The target is Sjogren's syndrome scleroderma autoantigen 1, or a domain of it, from an unclassified Candidatus Hadarchaeia organism.

Target sequence (residues cited without a prefix): MEEKDVKKMAELLLAGGKMLSQHCQICKSPLFEFKGKIICPIHGEKTKAEPETKKLELPHAEIEHILSEKLASLAEELRGENKKDEMNRILNLMKSILDLLEKLKTGQ

Starting antibody Fv (heavy chain H: and light chain L:, each numbered sequentially): VH: EVKLDETGGGLVQPGRPMKLSCVASGFTLEYYSMNWVRQSPEKGLEWVAQIKSESEGGETYYSDSVKGRFTISRDDSKSSVYLQMNNLRVEDMGIYYCTGGGIFSSYWGQGTSVTVSS VL: DVVMTQTPLSLPVSLGDQASISCRSSQSLFPFLFLLFFRWYLQKPGQSPKVLIYKASDRASGVPDRFSGSGSGTDFTLKISRVEAEDLGVYFCSQNLQRPVTFGGGTKLEIK

Predicted starting complex, target first:
């Protein structure tokens, strides 16, 4: 998982975007509803006029789990990495996910 | 409410196959990495296999004791995880749990008993 | 493989006693990560294991505050301030940072 991908997800969640149960078919990232649009954090806007599909907002517990799965995968990458710059990149991504998880708990 | 229900255990002769099933409810299985863990008096709790969530690539991993004999699989449309066990040995005997969750959650089924005896 | 060594293997107590259980891991790679993936489980008779403590010290939902976890690096401790009948069973530590996921051998908490 790339640092820009985690950052874009965090920006969407903090700006009030709603994580949906559906994935982007290209990159498998969770889709978001923001300002009436369906957005892949990586590939941008997907669909503008599908109101019935927009009603599948993920429960808070599942959002926390999805972030936890990404955190676990980053931990696996870190264990296999020995280059200092890459280790720092992975650690920063993990910190960003942990910070986001804390904000979601306090934000309800 | 989250539930994991294992089925398919029973008595089997050494060398024969058996397939375990785990049906999940109360969460969207496709986001979850899932494992099989077995328990015996001799070895205690022993991790057997993992299948990663589809969002994390869906790869499978096995303990050394079962590599080449066991296959974990998933069918997210049926909310199910499977463990195909081939060429069973007496040391494979135990209670098999389907488990899931993440860093901050842990779900275990009730277990299904596997007895390997001549 | 990360070996998880629990002591004691059996811990007889009277109700109301304090109990202390130790777990030591064979490796200390990435201490921050090991802490995240370190857990305590309780298996009551006839039941599957249930998580008590995440991250070495965070109680799972519904776990009473008489349970406390501590430790870092390779040494971890679970304490029960006043043992009740519902606390009896086998306690396991576990790490799931590194495959294979490994468990301690268990500590049986039982009445004297």
């Amino acid at each position: 998982m790339e640092e820009k991908d985690v950052k874009k997800m965090a920006e969407l969640l903090l700006a009030g975007g709603k994580m949906l149960s559906q994935h982007c078919q290209i990159c498998k990232s969770p889709l978001f509803e923001f300002k009436g649009k369906i957005i892949c954090p990586i590939h941008g806007e997907k669909t503008k006029a599908e109101p019935e599909t927009k009603k599948l907002e993920l429960p808070h517990a599942e959002i926390e789990h999805i972030l936890s799965e990404k955190l676990a995968s980053l931990a696996e990458e870190l264990r296999g990495e020995n280059k200092k710059d890459e280790m720092n990149r992975i650690l920063n991504l993990m910190k960003s996910i942990l910070d986001l998880l804390e904000k979601l708990k306090t934000g309800q | 409410e989250v539930k994991l229900d294992e089925t398919g255990g029973g008595l089997v002769q050494p060398g024969r196959p058996m397939k375990l099933s785990c049906v999940a409810s109360g969460f969207t299985l496709e986001y979850y990495s899932m494992n099989w863990v077995r328990q015996s008096p001799e070895k205690g709790l022993e991790w057997v296999a993992q299948i990663k969530s589809e969002s994390e690539g869906g790869e499978t991993y096995y303990s050394d004791s079962v590599k080449g004999r066991f296959t974990i699989s998933r069918d997210d449309s049926k909310s199910s995880v499977y463990l195909q066990m081939n060429n069973l040995r007496v040391e494979d005997m135990g209670i098999y749990y389907c488990t899931g969750g993440g860093i901050f959650s842990s779900y275990w089924g009730q277990g299904t008993s596997v007895t390997v005896s001549s | 493989d990360v070996v998880m060594t629990q002591t004691p293997l059996s811990l007889p107590v009277s109700l109301g006693d304090q109990a202390s259980i130790s777990c030591r891991s064979s490796q200390s790679l990435f201490p921050f990560l090991f802490l995240l993936f370190f857990r305590w489980y309780l298996q009551k008779p006839g039941q599957s294991p249930k998580v008590l403590i995440y991250k070495a010290s965070d109680r799972a939902s519904g776990v009473p505050d008489r349970f406390s976890g501590s430790g870092s690096g390779t040494d971890f401790t679970l304490k029960i301030s006043r043992v009740e009948a519902e606390d009896l069973g086998v306690y396991f530590c576990s790490q799931n940072l590194q495959r294979p996921v490994t468990f301690g051998g268990g500590t049986k908490l039982e009445i004297k």

Every structure and statement about binding is a prediction from a modelled interface, not a measurement.

## Variant 1

H:F27T + H:I103L + L:L97F is predicted to make the antibody bind the target better than the starting design does. In CDR-H1, H:T27 hydrogen-bonds to target E62, which the phenylalanine only grazed. In CDR-H3, H:L103 keeps its contacts with S68 and L71, reaches L101 and adds a backbone hydrogen bond to E64. In CDR-L3, L:F97 retains a backbone bond to R79 and now also rests against it. Any of these gains could contribute, and the variant becomes the reference.

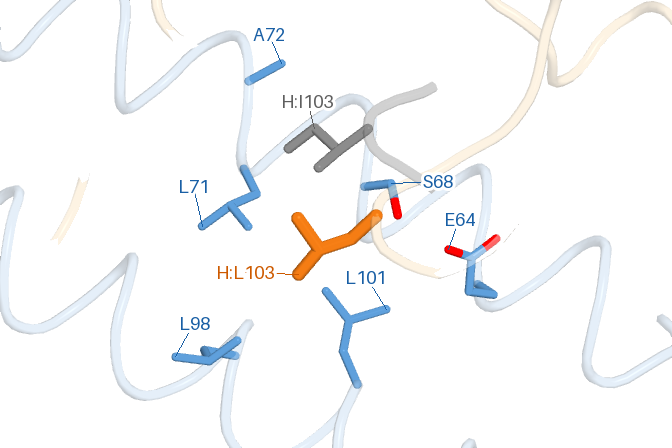
H:I103L (old side chain gray, new orange) is shown with target residues in blue, including E64, S68, L71 and L101. The close-ups each come from a single predicted structure, whose polar contacts are dashed; the text counts only contacts that most of the models share.

## Variant 2

The predicted consequence of H:Y32E + H:G102Y is greatly weakened binding. The variant cannot be placed reliably. In the reference, H:Y32 lies against target H65 and hydrogen-bonds to it, as does the backbone of H:G102. Glutamate near the acidic E62 may be repelled, and tyrosine may not fit the space a glycine occupies.

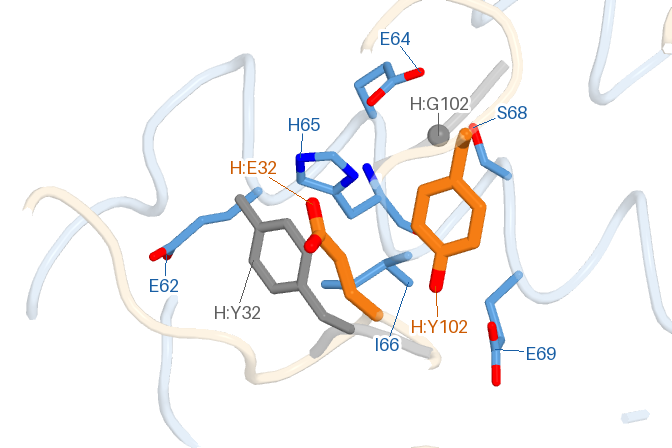
H:Y32E + H:G102Y is overlaid on the reference pose near target E62, E64, H65 and S68.

## Variant 3

The modelled interaction between the target and the H:S105T + L:F30L + L:F97L variant suffers, and no dependable pose emerges. In the reference, H:S105 hydrogen-bonds to E64, L:F30 in CDR-L1 covers L78, R79 and M87, and L:F97 also leans on R79. The smaller leucines may leave this patch less well covered, although the threonine could share the blame.

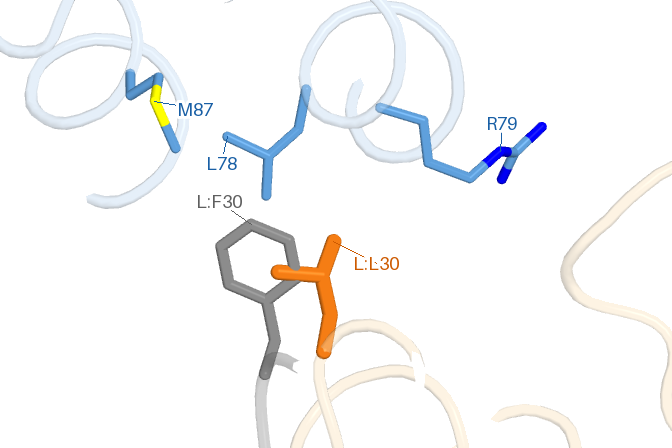
L:F30L is shown with target L78, R79 and M87.

## Variant 4

In silico, the affinity of the H:S53E + L:L36R + L:D58Q variant declines steeply relative to the reference. Its pose is uncertain, but the old contacts suggest reasons. Glutamate replaces a CDR-H2 serine bonded to the acidic E69, arginine brings charge to a hydrophobic contact with L98, and glutamine cannot keep the CDR-L2 salt bridge to K105.

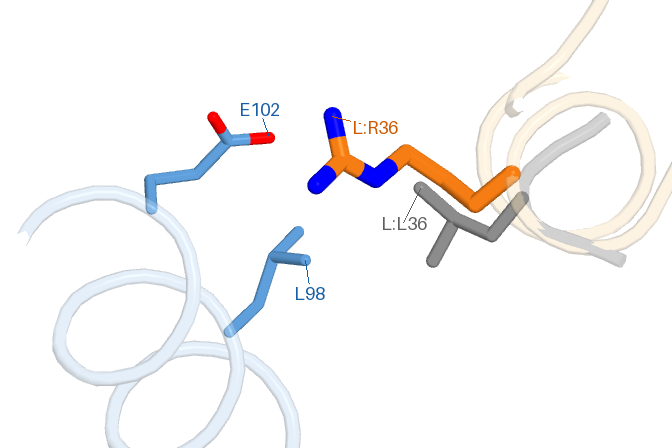
L:L36R is overlaid on the reference pose beside target L98 and E102.

## Variant 5

H:S33A + H:L103F is predicted to make the antibody bind worse, with no well-defined pose. H:S33 only brushes E69 in this reference, whereas H:L103 nestles against L71 and L101 and bonds through its backbone to E64 and S68. A rigid ring may disturb that fit, though the lost serine hydroxyl could also matter.

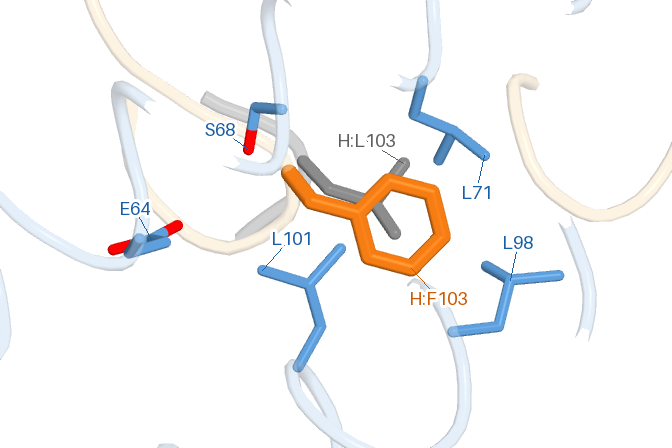
H:L103F is shown with target E64, S68, L71, L98 and L101.

## Variant 6

The predicted consequence of H:M34I + L:F34L is strengthened binding. Neither position, in CDR-H1 and CDR-L1 respectively, holds a lasting target contact before or after. Nearby, L:F32 gains L78 and L91, and L:L33 moves from M94 to A75, while H:S53 loses a hydrogen bond to E69. The benefit is probably indirect, perhaps through loop shape. Both swaps carry forward into the new reference.

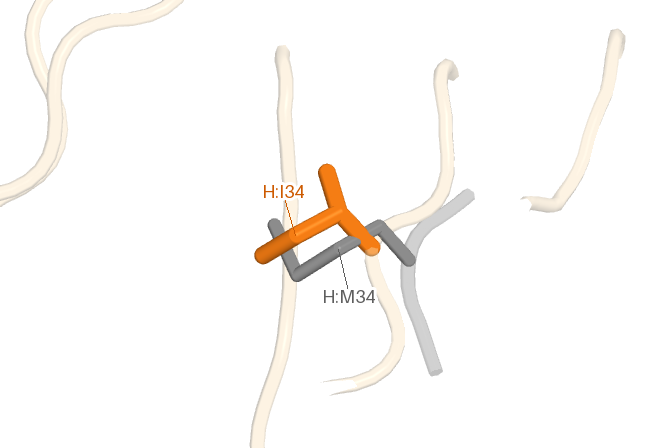
H:M34I is shown with no target residue close enough to draw.

## Variant 7

The modelled interaction between the target and the H:F104Y + L:F32S variant suffers badly, leaving no trustworthy pose. In the reference, H:F104 lies along L101, E102 and K105, and L:F32 sits against L78 and L91. Serine gives up nearly all of that leucine-facing surface, and tyrosine adds a hydroxyl that may be hard to accommodate.

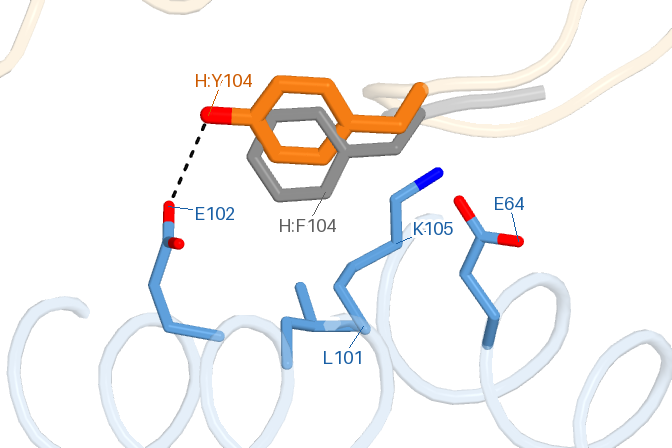
H:F104Y is shown with target E64, L101, E102 and K105.

## Variant 8

In silico, the affinity of the L:F32W + L:F97D variant is on par with the reference. L:W32 keeps L78 and L91 and extends to M94. L:D97 retains the backbone bond to R79 but trades ring packing for a salt bridge. Both swaps may be tolerated, or their effects may cancel. The reference stays unchanged.

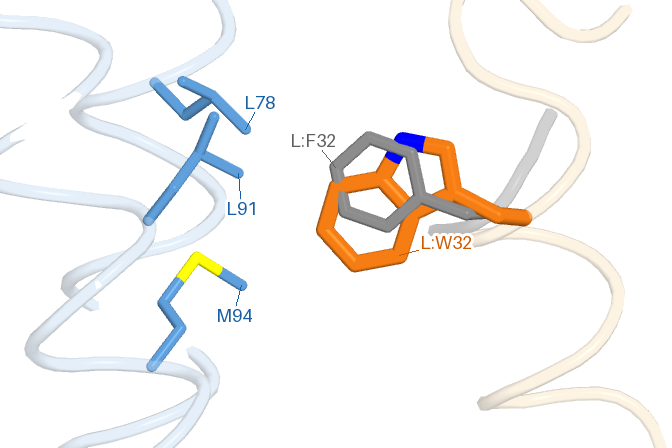
L:F32W is shown with target L78, L91 and M94.

## Variant 9

H:S33T + L:F37L is predicted to make the antibody bind far worse. H:T33 keeps a side-chain hydrogen bond to E69 but loses the backbone one. L:L37 no longer reaches L71 as the phenylalanine did, and L:F32 leaves L78 and L91 for L98. Looser hydrophobic packing by CDR-L1 is a plausible cause.

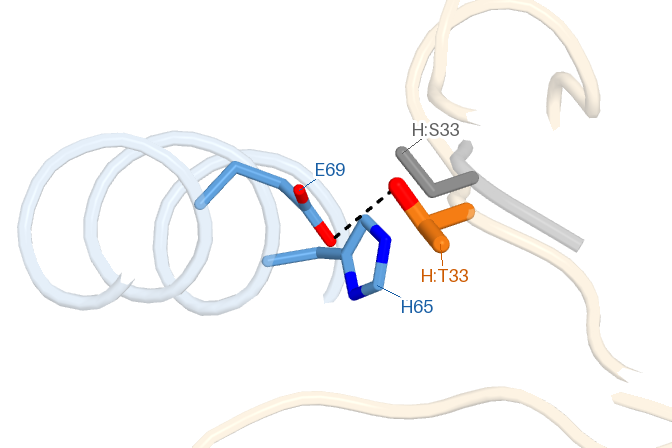
H:S33T is shown with target H65 and E69.

## Variant 10

The predicted consequence of H:E30S + H:S105T + L:F97L is sharply weakened binding, without a reliable pose. H:E30 makes only marginal contact with H23, so its contacts explain little. The other swaps also appear in variant 3, which casts suspicion on altering the serine bonded to E64 or placing leucine beside R79, without distinguishing them.

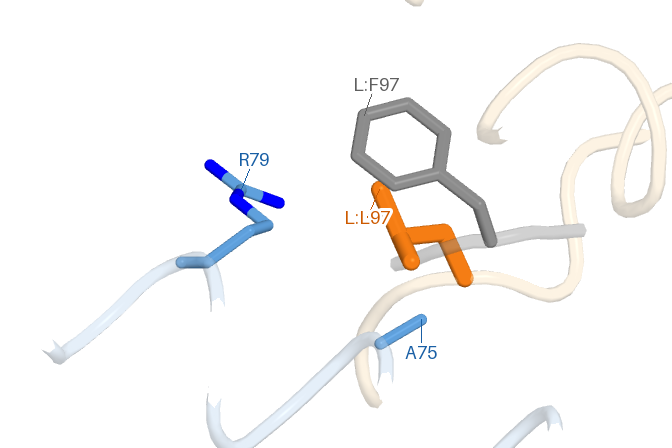
L:F97L is shown with target A75 and R79.

## Variant 11

The modelled interaction between the target and the H:S53R + H:F104E + H:S105N variant suffers severely. H:R53 merely skims I66, E69 and K70, and nearby H:E56 loses its salt bridge to K70. H:E104 and H:N105 keep their hydrogen bonds to E64, but the ring's packing against L101, E102 and K105 disappears. Those bonds alone appear insufficient to hold the interface.

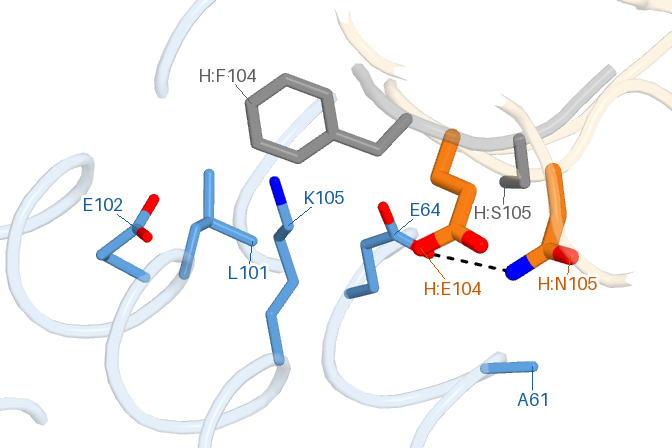
H:F104E + H:S105N is shown with target E64, L101, E102 and K105.

## Variant 12

In silico, the affinity of the H:Y32R + H:Y107K variant falls far below that of the reference. H:Y32 rested against E62 and H65, and H:Y107 grazed A61, but neither replacement finds a stable partner. The pose shifts, and H:T28 and H:Y31 lose their contacts with E62. Added positive charge does not seem enough to engage this acidic stretch.

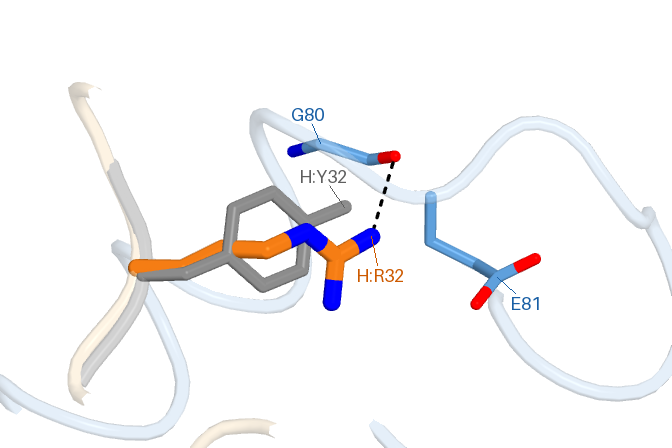
H:Y32R is shown near target G80 and E81, with the old binder overlaid on the new pose.

## Variant 13

H:E56K + H:G102S is predicted to make the antibody bind much worse, and its placement is uncertain. H:E56 in CDR-H2 forms a salt bridge with K70, so lysine probably turns attraction into repulsion. H:G102 lies just off E64, H65 and S68, where even serine may be unwelcome.

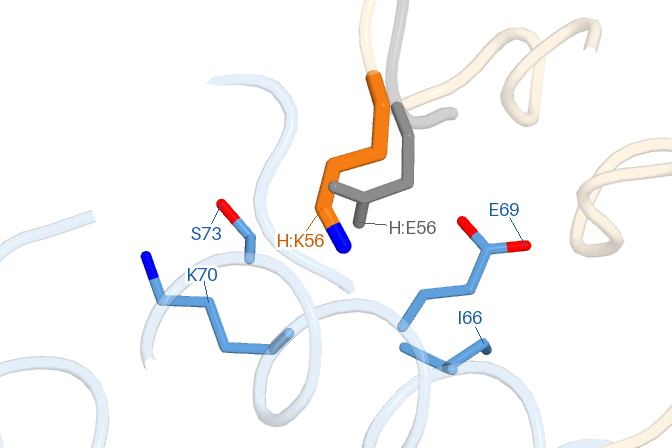
H:E56K is shown with target I66, E69, K70 and S73.

## Variant 14

The predicted consequence of H:G102H + H:S105R is weakened binding. Locally, H:H102 gains packing with S68 and a hydrogen bond to E69, and H:R105 turns the hydrogen bond with E64 into a salt bridge. However, H:Y31 loses L58 and E62, and H:K52 switches from E69 to E76. The larger side chains may gain their contacts at their neighbors' expense.

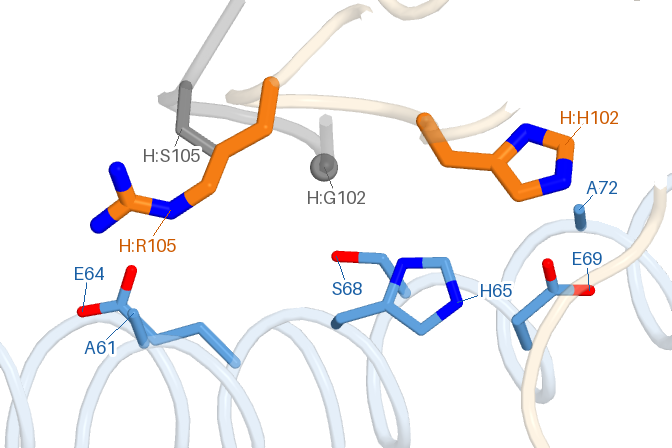
H:G102H + H:S105R is shown with target E64, H65, S68 and E69.

## Variant 15

The modelled interaction between the target and the H:Y31L + H:Y32T variant suffers greatly, and no clear pose results. In the reference, H:Y31 hydrogen-bonds to the S21 backbone and contacts H23, L58, E62 and I66, while H:Y32 covers E62 and H65. Leucine cannot form that side-chain bond, and both replacements offer less surface, which may explain the loss.

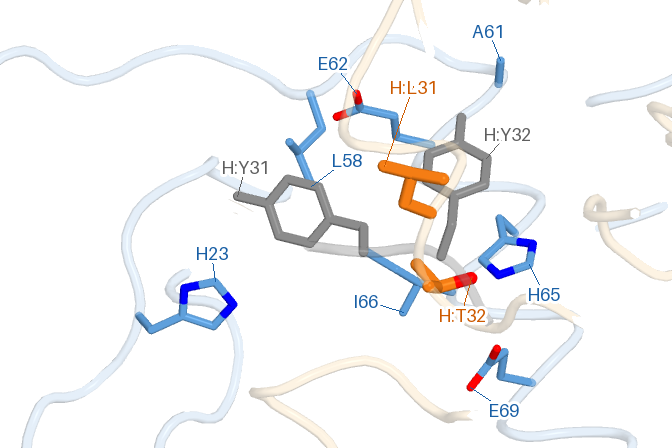
H:Y31L + H:Y32T is overlaid on the reference pose near target H23, L58, E62, H65 and I66.

## Variant 16

In silico, the affinity of the H:G101V + L:L36W variant declines relative to the reference. H:V101 loses the glycine's backbone hydrogen bond to H65. L:W36 keeps L98 and adds E102, but neighboring contacts rearrange, with L:F30 losing R79 and L:F32 losing L78. Extra bulk in either loop may disturb the fit.

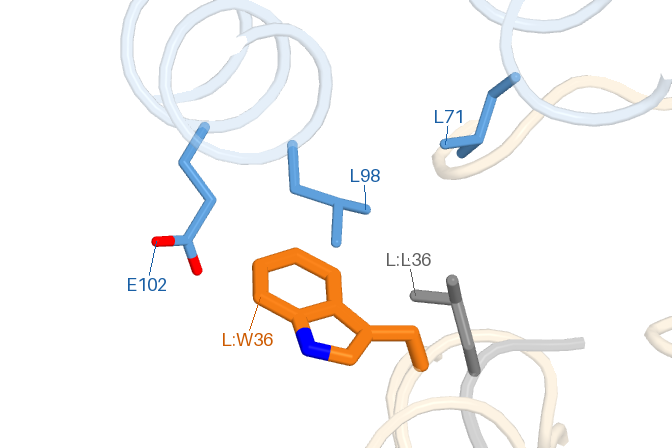
L:L36W is shown with target L71, L98 and E102.

## Variant 17

H:Y32I + L:N96D is predicted to make the antibody bind better. H:I32 gives up E62 but stays against H65, so an aromatic ring appears dispensable here. H:Y107 gains a hydrogen bond to H65, H:S53 settles against E69, and H:K52 gains a salt bridge to E76. Position L:96 has no persistent target contact with either residue, so any effect is probably indirect. Neither swap can be credited alone, and both carry forward.

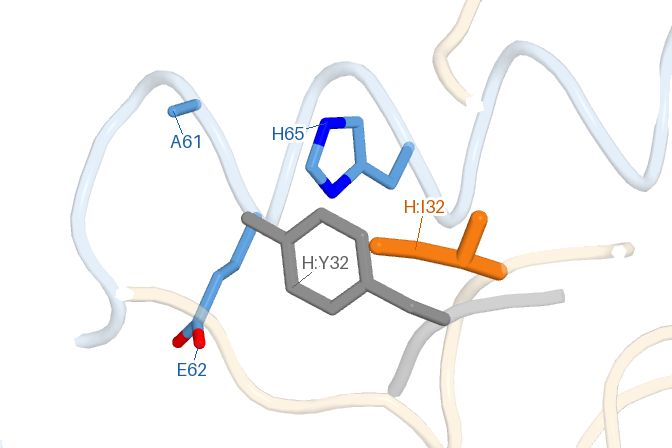
H:Y32I is shown with target A61, E62 and H65.

## Final design and target preferences

Variant 17 is the best design overall, combining H:F27T + H:Y32I + H:M34I + H:I103L + L:F34L + L:N96D + L:L97F. It is predicted to bind far better than the start, with moderate confidence in its modelled interface.

Final sequence: VH: EVKLDETGGGLVQPGRPMKLSCVASGTTLEYISINWVRQSPEKGLEWVAQIKSESEGGETYYSDSVKGRFTISRDDSKSSVYLQMNNLRVEDMGIYYCTGGGLFSSYWGQGTSVTVSS VL: DVVMTQTPLSLPVSLGDQASISCRSSQSLFPFLLLLFFRWYLQKPGQSPKVLIYKASDRASGVPDRFSGSGSGTDFTLKISRVEAEDLGVYFCSQDFQRPVTFGGGTKLEIK

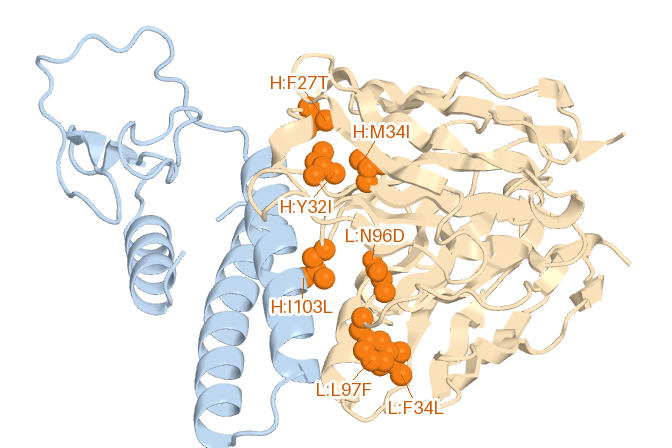
The final complex shows the target in pale blue and the binder in pale orange, with side chains changed from the start as orange spheres.

The predictions favor a binder that covers the target's hydrophobic helix surfaces. H:L103 and H:F104 meet L71 and L101, while L:F30, L:F32, L:L33, L:L36 and L:F37 spread over L71, A75, L78, L91 and L98. Aromatic rings suit H:104, L:30, L:32 and L:37, and leucine suits H:103 and L:36. H:Y31 covers L58 and I66, and a nonpolar H:I32 suits H65.

The polar surface favors small hydroxyl side chains, with H:T28 at E62, H:S105 at E64 and H:S33 at E69. Complementary charges complete the interface: H:K52 with E69 and E76, H:E56 with K70, L:K55 with E102, L:D58 with K105 and L:R99 with E76. Beside R79, L:97 appears to accept phenylalanine or aspartate.

Because the swaps come in groups, the cautions are inferences. The predictions argue against replacing H:G101 or H:G102, enlarging H:S53 or H:S105, reversing the charge facing K70, shrinking the CDR-L1 rings that touch the target, and placing charge at H:32, H:104 or L:36.